Side-chain changes in an antibody Fv designed against ribosomal protein bL28

The target is large ribosomal subunit protein bL28 from Phocaeicola vulgatus: MSKICQITGKKAMIGNNVSHSKRRTKRTFDVNLFTKKFYYVEQDCWISLNICANGLRVINKKGLDAALNEAVTKGYCDWKSIKIIG

The starting Fv, with VH and VL each numbered sequentially, is: VH: EVQLVESGGGLVQPGGSLRLSCAASGFTLRYGTMNWVRQAPGKGLEWVGEILIFGKRVTTHYAESVKGRFTISRDDSKNSLYLQMNSLKTEDTAVYYCARDPVRYVDDDDEDQEQPPWGQGTTVTVSS VL: DIVMTQTPLSLSVTPGQPASISCKSSQSLLDKQGILFLNWVLQKPGQSPQRLIYEASKRYSGVPDRFSGSGSGTDFTLKISRVEAEDVGVYYCMQDLIGSTFGQGTKLEIK

Modelled complex:
């Protein structure tokens, strides 16, 4: 089961018409999902999200609260699954 | 120390109302899911409802058997959860527990989590 | 509605022997982030319930390592590698993906 970006819903992209890179490689047609911490002003907490670069751009453009509310509405993430750091 | 203490149980006639309380200590009711779970005499555990809290965001869901009659709420200033039970039936006779769901993470964090608290329960008896 | 089905409903075990309890859900408990919303709960005689396992396989602190959970999707198992007298009680699986639902419970007794 592929993980998805918590903001955009984009799945990890696997180079699936490539059988196996030769070893090593590289590789790699995967959508890079990375973990990034955000201060969530409206909820007064720090959270950790697993997102792609496009997801970060969405957050930077609309703000975290708007991006998260839209993502939850679309089913890309769930309030139960959001990690709260402190 | 993390604790949940239920109170407000008692004897009530069918059609009556009762309000249960769940006082939390050692943590705040700002984040996570809290549940009411009941157990009729000699029976298994039955979920009653949940309140999902994310700061200011609050949503509730209920078992079909209690929907429309029971309401879960919280009071941040008292760090407390409530179960308002209306139109009570003899079938609602049970020990009522409040319980916290586990914290969930989507990354590779693997620190051991302490058991979330369950209260000791409060008994509600609905009978003529 | 997610239905949770446990087998067996009763289990009698000689101390020191292993025990295994199966739980099946009517739909997948895996969310889009890879979290399994399956829990195991124990209620010892005369006590409040206590949590053993969350996310299908993660033990809470203080739960003995003889308890292990496994499974994915819709099929889950709780194993006790060596049953002890203190393990008697009723074991419930419980989903918390959409609301919550308990299985019927499995009563574990010492033979």

All structures and binding effects described here are predicted by a model, and none comes from experiment.

The first mutant, VH Lys56→Thr/VL Lys32→Trp, leaves predicted affinity about level. In CDR-H2, Thr56 keeps the backbone hydrogen bond to target Gln43 and also bonds to it through its hydroxyl. In CDR-L1, Trp32 still lies against target Ile4 and now pairs with its backbone, but gives up the lysine's bond to target Gly75. Gains and losses may cancel, and the starting design remains the current lead.

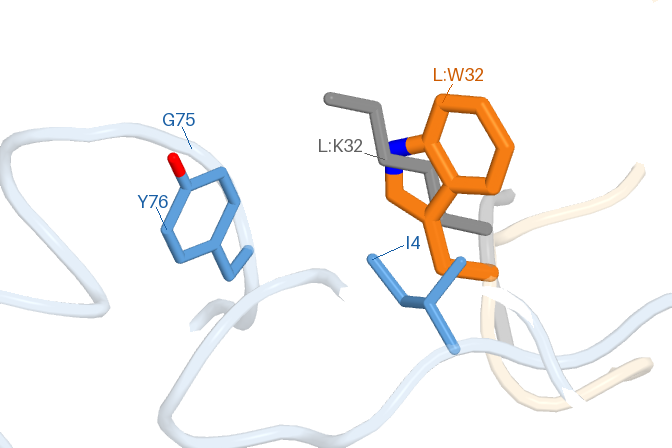
VL Lys32→Trp beside target Ile4, Gly75 and Tyr76, with the old side chain gray, the new one orange and target residues blue. These views use one predicted model apiece and draw its polar contacts as dashes; the text follows the consensus of the predictions, so the two can differ.

With VH Lys56→Leu/Val106→Tyr, predicted affinity falls. Leu56 retains the backbone bond to target Gln43. In CDR-H3, where valine only grazed the target, Tyr106 spreads across target Thr35, Lys37, Ser48 and Ile85. This broader contact does not explain the decline, and neither change is kept.

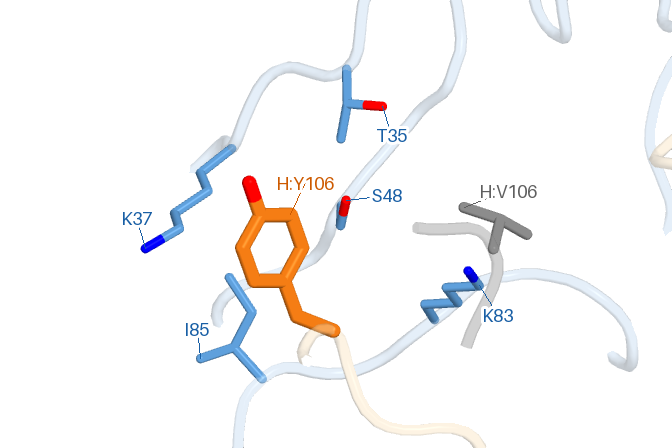
VH Val106→Tyr among target Thr35, Lys37, Ser48 and Ile85, with the old binder laid onto the new pose.

VL Lys32→Gly/Leu97→Arg is more likely to bind, by the model, and becomes the current lead. Gly32 exchanges the lysine's contacts with target Ile4 and Gly75 for a main-chain hydrogen bond with Ile4. Having no side chain may let CDR-L1 settle against the target's N-terminal loop. Arg97 in CDR-L3 makes only marginal contact with target Asp78 and Lys80, although its charge complements the aspartate. Either change could contribute.

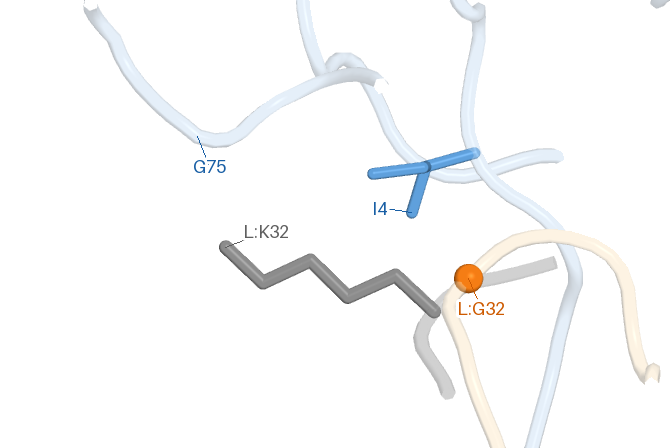
VL Lys32→Gly beside target Ile4 and Gly75.

VH Arg30→Lys/Leu52→Gln makes little difference to predicted affinity and is set aside. Lys30 in CDR-H1 forms a salt bridge with target Asp44, which the arginine only brushed, while Gln52 in CDR-H2 largely loses the leucine's packing against target Lys80. A better charge pair may offset a poorer nonpolar fit.

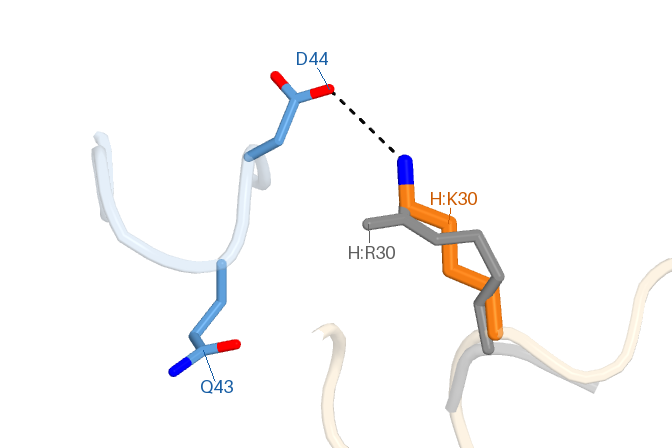
VH Arg30→Lys beside target Gln43 and Asp44.

Predicted affinity falls for VH Glu50→Ile/Arg104→Ile, so the current lead stands. Ile50 in CDR-H2 cannot make the glutamate's salt bridge to target Lys80. Ile104 in CDR-H3 loses both the packing against target Lys83 and the main-chain pairing with target Ile84, and the binder shifts its pose. Either set of lost contacts may have helped anchor it.

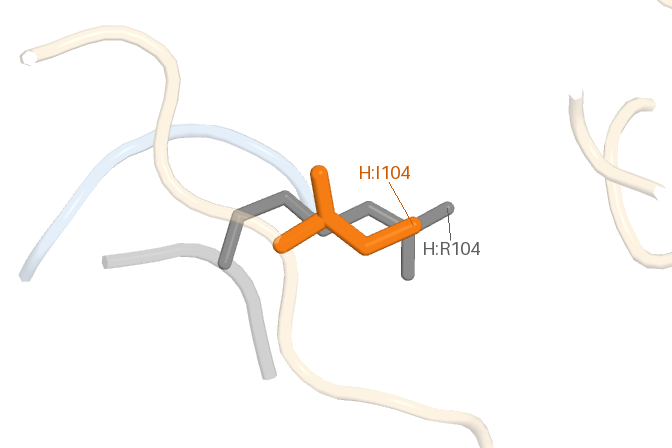
VH Arg104→Ile, with the old binder laid onto the new pose and no target residue close enough to draw.

By the model, VH Thr33→Val/VL Gly32→Lys is less likely to bind and is dropped. Val33 in CDR-H1 rests against target Lys80 as threonine did. The restored Lys32 loses the main-chain bond with target Ile4 and only skims the surface. That makes the VL change a plausible cause, though VH Tyr31 also loses its contacts with target Gln43, Asp44 and Cys45.

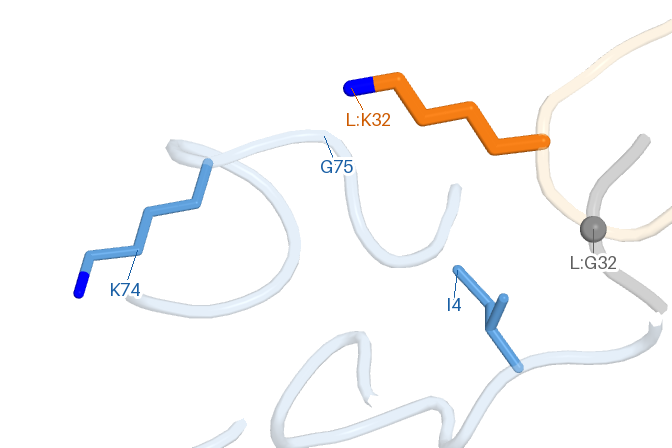
VL Gly32→Lys near target Ile4, Lys74 and Gly75.

After VH Gln113→Tyr, predicted affinity is essentially unchanged, and glutamine stays. Neither residue at this CDR-H3 position holds a lasting contact with the target. VH Tyr31 loses the same contacts as in the previous mutant, which suggests they are dispensable or can be made up by neighbouring VH Arg30.

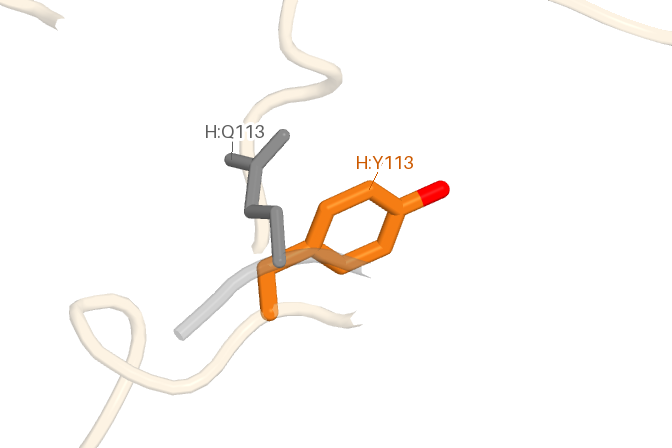
VH Gln113→Tyr, with no target residue close enough to draw.

For VH Pro102→Leu/Val106→Ala, predicted affinity rises slightly, and both CDR-H3 changes enter the current lead. Valine had come to lie against target Ser48, Lys83 and Ile85, whereas Ala106 makes a main-chain hydrogen bond with target Ile84. A smaller side chain may ease the approach to this C-terminal strand. Position 102 has no stable contact before or after, but removing proline could free the loop, so the credit cannot be divided.

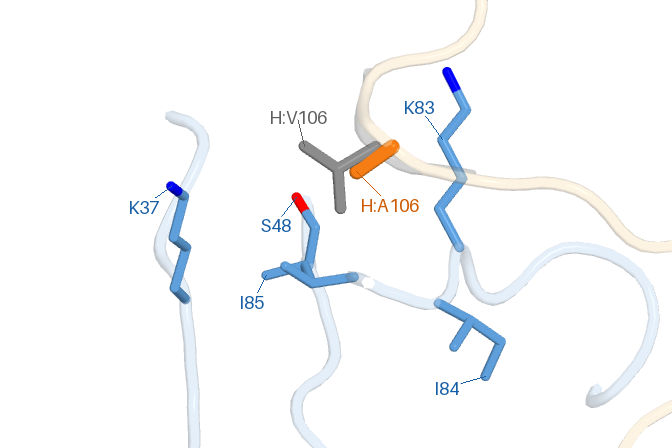
VH Val106→Ala near target Ser48, Lys83, Ile84 and Ile85.

VL Gly32→Asp makes the Fv less likely to bind, by the model, and glycine is retained. Aspartate touches target Ile4 and bonds through its backbone to target Ser2, but the main-chain pairing with Ile4 disappears, as does the bond from VL Gln33 to target Asn50. This single change supports a preference for glycine, perhaps for its small size or backbone freedom.

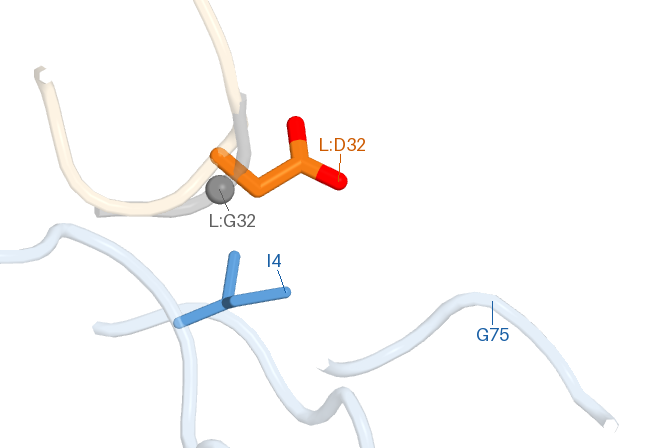
VL Gly32→Asp beside target Ile4 and Gly75.

In the mutant VH Leu52→Gln/Arg104→Tyr, predicted affinity falls, and neither change is adopted. Gln52 gives up the leucine's close fit against target Trp79 and Lys80. Tyr104 keeps the main-chain pairing with target Ile84 and leans on Lys83, but lacks the arginine's hydrogen bond to the target Lys80 backbone. Gln52 appeared earlier in a neutral pair, which points tentatively to position 104.

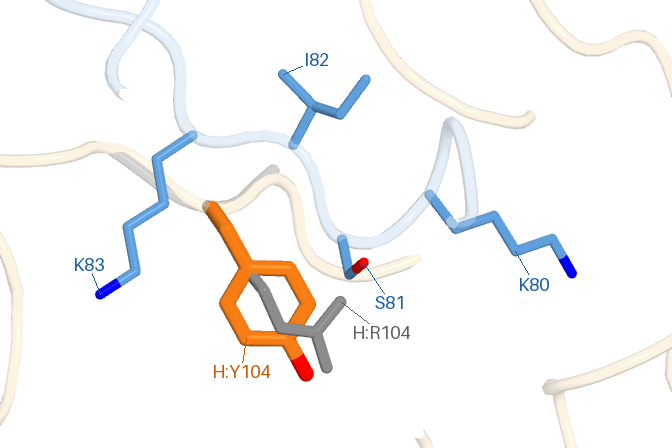
VH Arg104→Tyr alongside target Lys80, Ser81, Ile82 and Lys83.

The model finds VH Ala106→Tyr/VL Gly32→Lys less likely to bind than the current lead, which stays. Both positions keep their main-chain bonds, while Tyr106 adds contact with target Thr35, Lys37 and Ser48, and Lys32 with target Ile4 and Gly75. However, VH Arg104 loses its bond to target Lys80, and VL Gln33 its bond to target Asn50. The larger side chains may gain contact at their neighbours' expense.

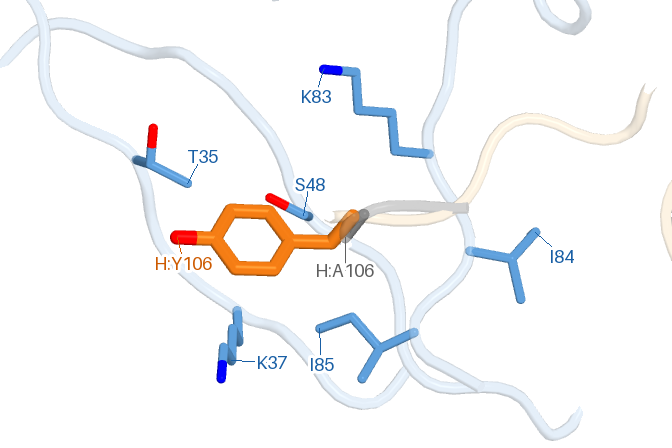
VH Ala106→Tyr among target Thr35, Lys37, Ser48 and Ile84.

With VH Val103→Ala/VL Phe37→Lys, predicted affinity falls sharply, and the pair is discarded. Ala103 in CDR-H3 loses only a faint contact with target Ile84, whereas VL Lys37 in CDR-L1 loses the aromatic ring that lay against target Lys80. Placing a positive charge near that lysine is probably unfavorable. VH Arg104 and Tyr105 also release target Ile84, so the damage may come from either chain.

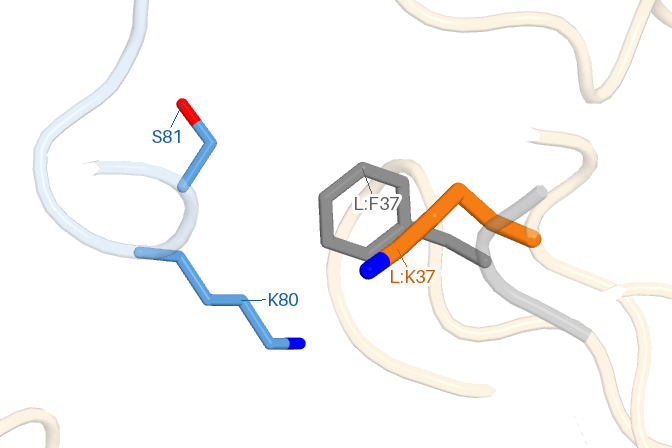
VL Phe37→Lys beside target Lys80 and Ser81.

VL Gly32→Lys/Ile98→Lys is less likely to bind, by the model, and is not carried forward. Lys32 again reaches target Ile4 and Gly75, but without the main-chain pairing. Position 98 in CDR-L3 has no persistent contact as either residue. Target Lys80 loses its contacts with VH Arg104 and VL Phe37, suggesting a disturbance beyond the changed sites.

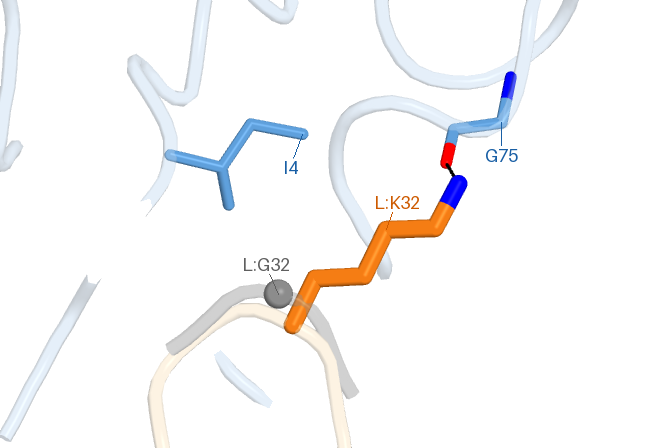
VL Gly32→Lys beside target Ile4 and Gly75.

When VH Arg104→Gln is made alone, predicted affinity falls, so arginine stays. Like tyrosine, glutamine preserves the pairing with target Ile84 and lies against Lys83, but loses the bond to the target Lys80 backbone. VL Ile35 and Phe37 also lose their packing against target Ser81 and Lys80, respectively. Arginine's long reach and hydrogen-bond donors appear to help organize this region.

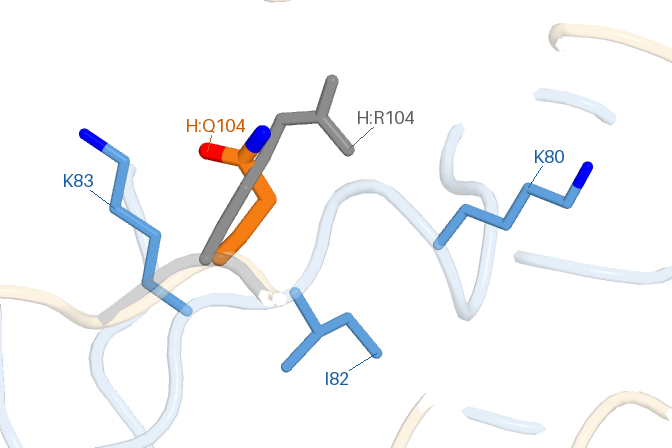
VH Arg104→Gln near target Lys80, Ile82 and Lys83.

VH Arg57→Val brings a slight rise in predicted affinity and joins the current lead. This CDR-H2 arginine lay against target Trp79 and bonded through its backbone to target Gln43, which Val57 scarcely reaches. Adjacent VH Val58 now covers both residues, and VL Arg97 gains a salt bridge with target Asp78, although VH Phe54 loses target Tyr40 and Ile47. The benefit therefore seems indirect.

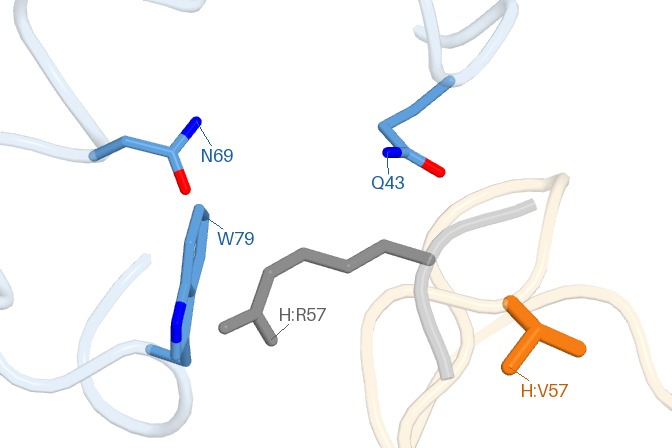
VH Arg57→Val near target Gln43, Asn69 and Trp79.

This mutant is the best overall, carrying VH Arg57→Val/Pro102→Leu/Val106→Ala and VL Lys32→Gly/Leu97→Arg. By the model it is far more likely to bind than the starting design, although its interface is predicted with only moderate confidence.

Its sequence is: VH: EVQLVESGGGLVQPGGSLRLSCAASGFTLRYGTMNWVRQAPGKGLEWVGEILIFGKVVTTHYAESVKGRFTISRDDSKNSLYLQMNSLKTEDTAVYYCARDLVRYADDDDEDQEQPPWGQGTTVTVSS VL: DIVMTQTPLSLSVTPGQPASISCKSSQSLLDGQGILFLNWVLQKPGQSPQRLIYEASKRYSGVPDRFSGSGSGTDFTLKISRVEAEDVGVYYCMQDRIGSTFGQGTKLEIK

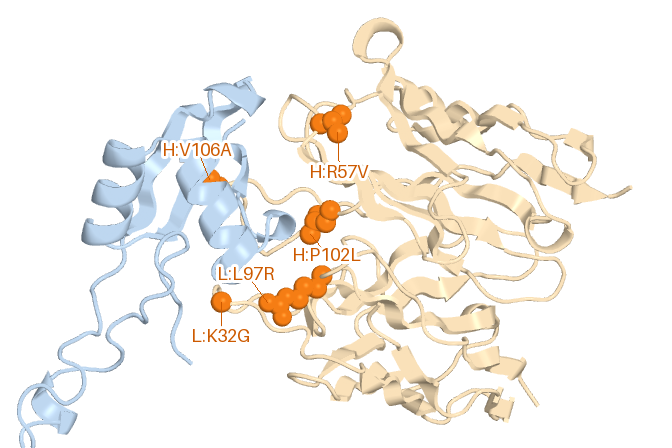
The final complex, with the target pale blue, the binder pale orange and side chains that differ from the start as orange spheres.

The predictions favor a binder that surrounds target Lys80, with an acid at VH 50 for its charge, an aromatic ring at VL 37 for its aliphatic stem, and arginine at VH 104 for its backbone. Of these, only the arginine is tested by a single change. Nearby, nonpolar VH Leu52, Phe54 and Val58 cover target Trp79, while basic residues at VH 30 and VL 97 meet target Asp44 and Asp78.

Where main chains pair, the predictions favor small residues: glycine at VL 32 against target Ile4 and, less certainly, alanine at VH 106 against target Ile84. They argue against lysine or aspartate at VL 32, against removing the partners of target Lys80, and, from paired changes only, against tyrosine at VH 106, even though it touches more of the target.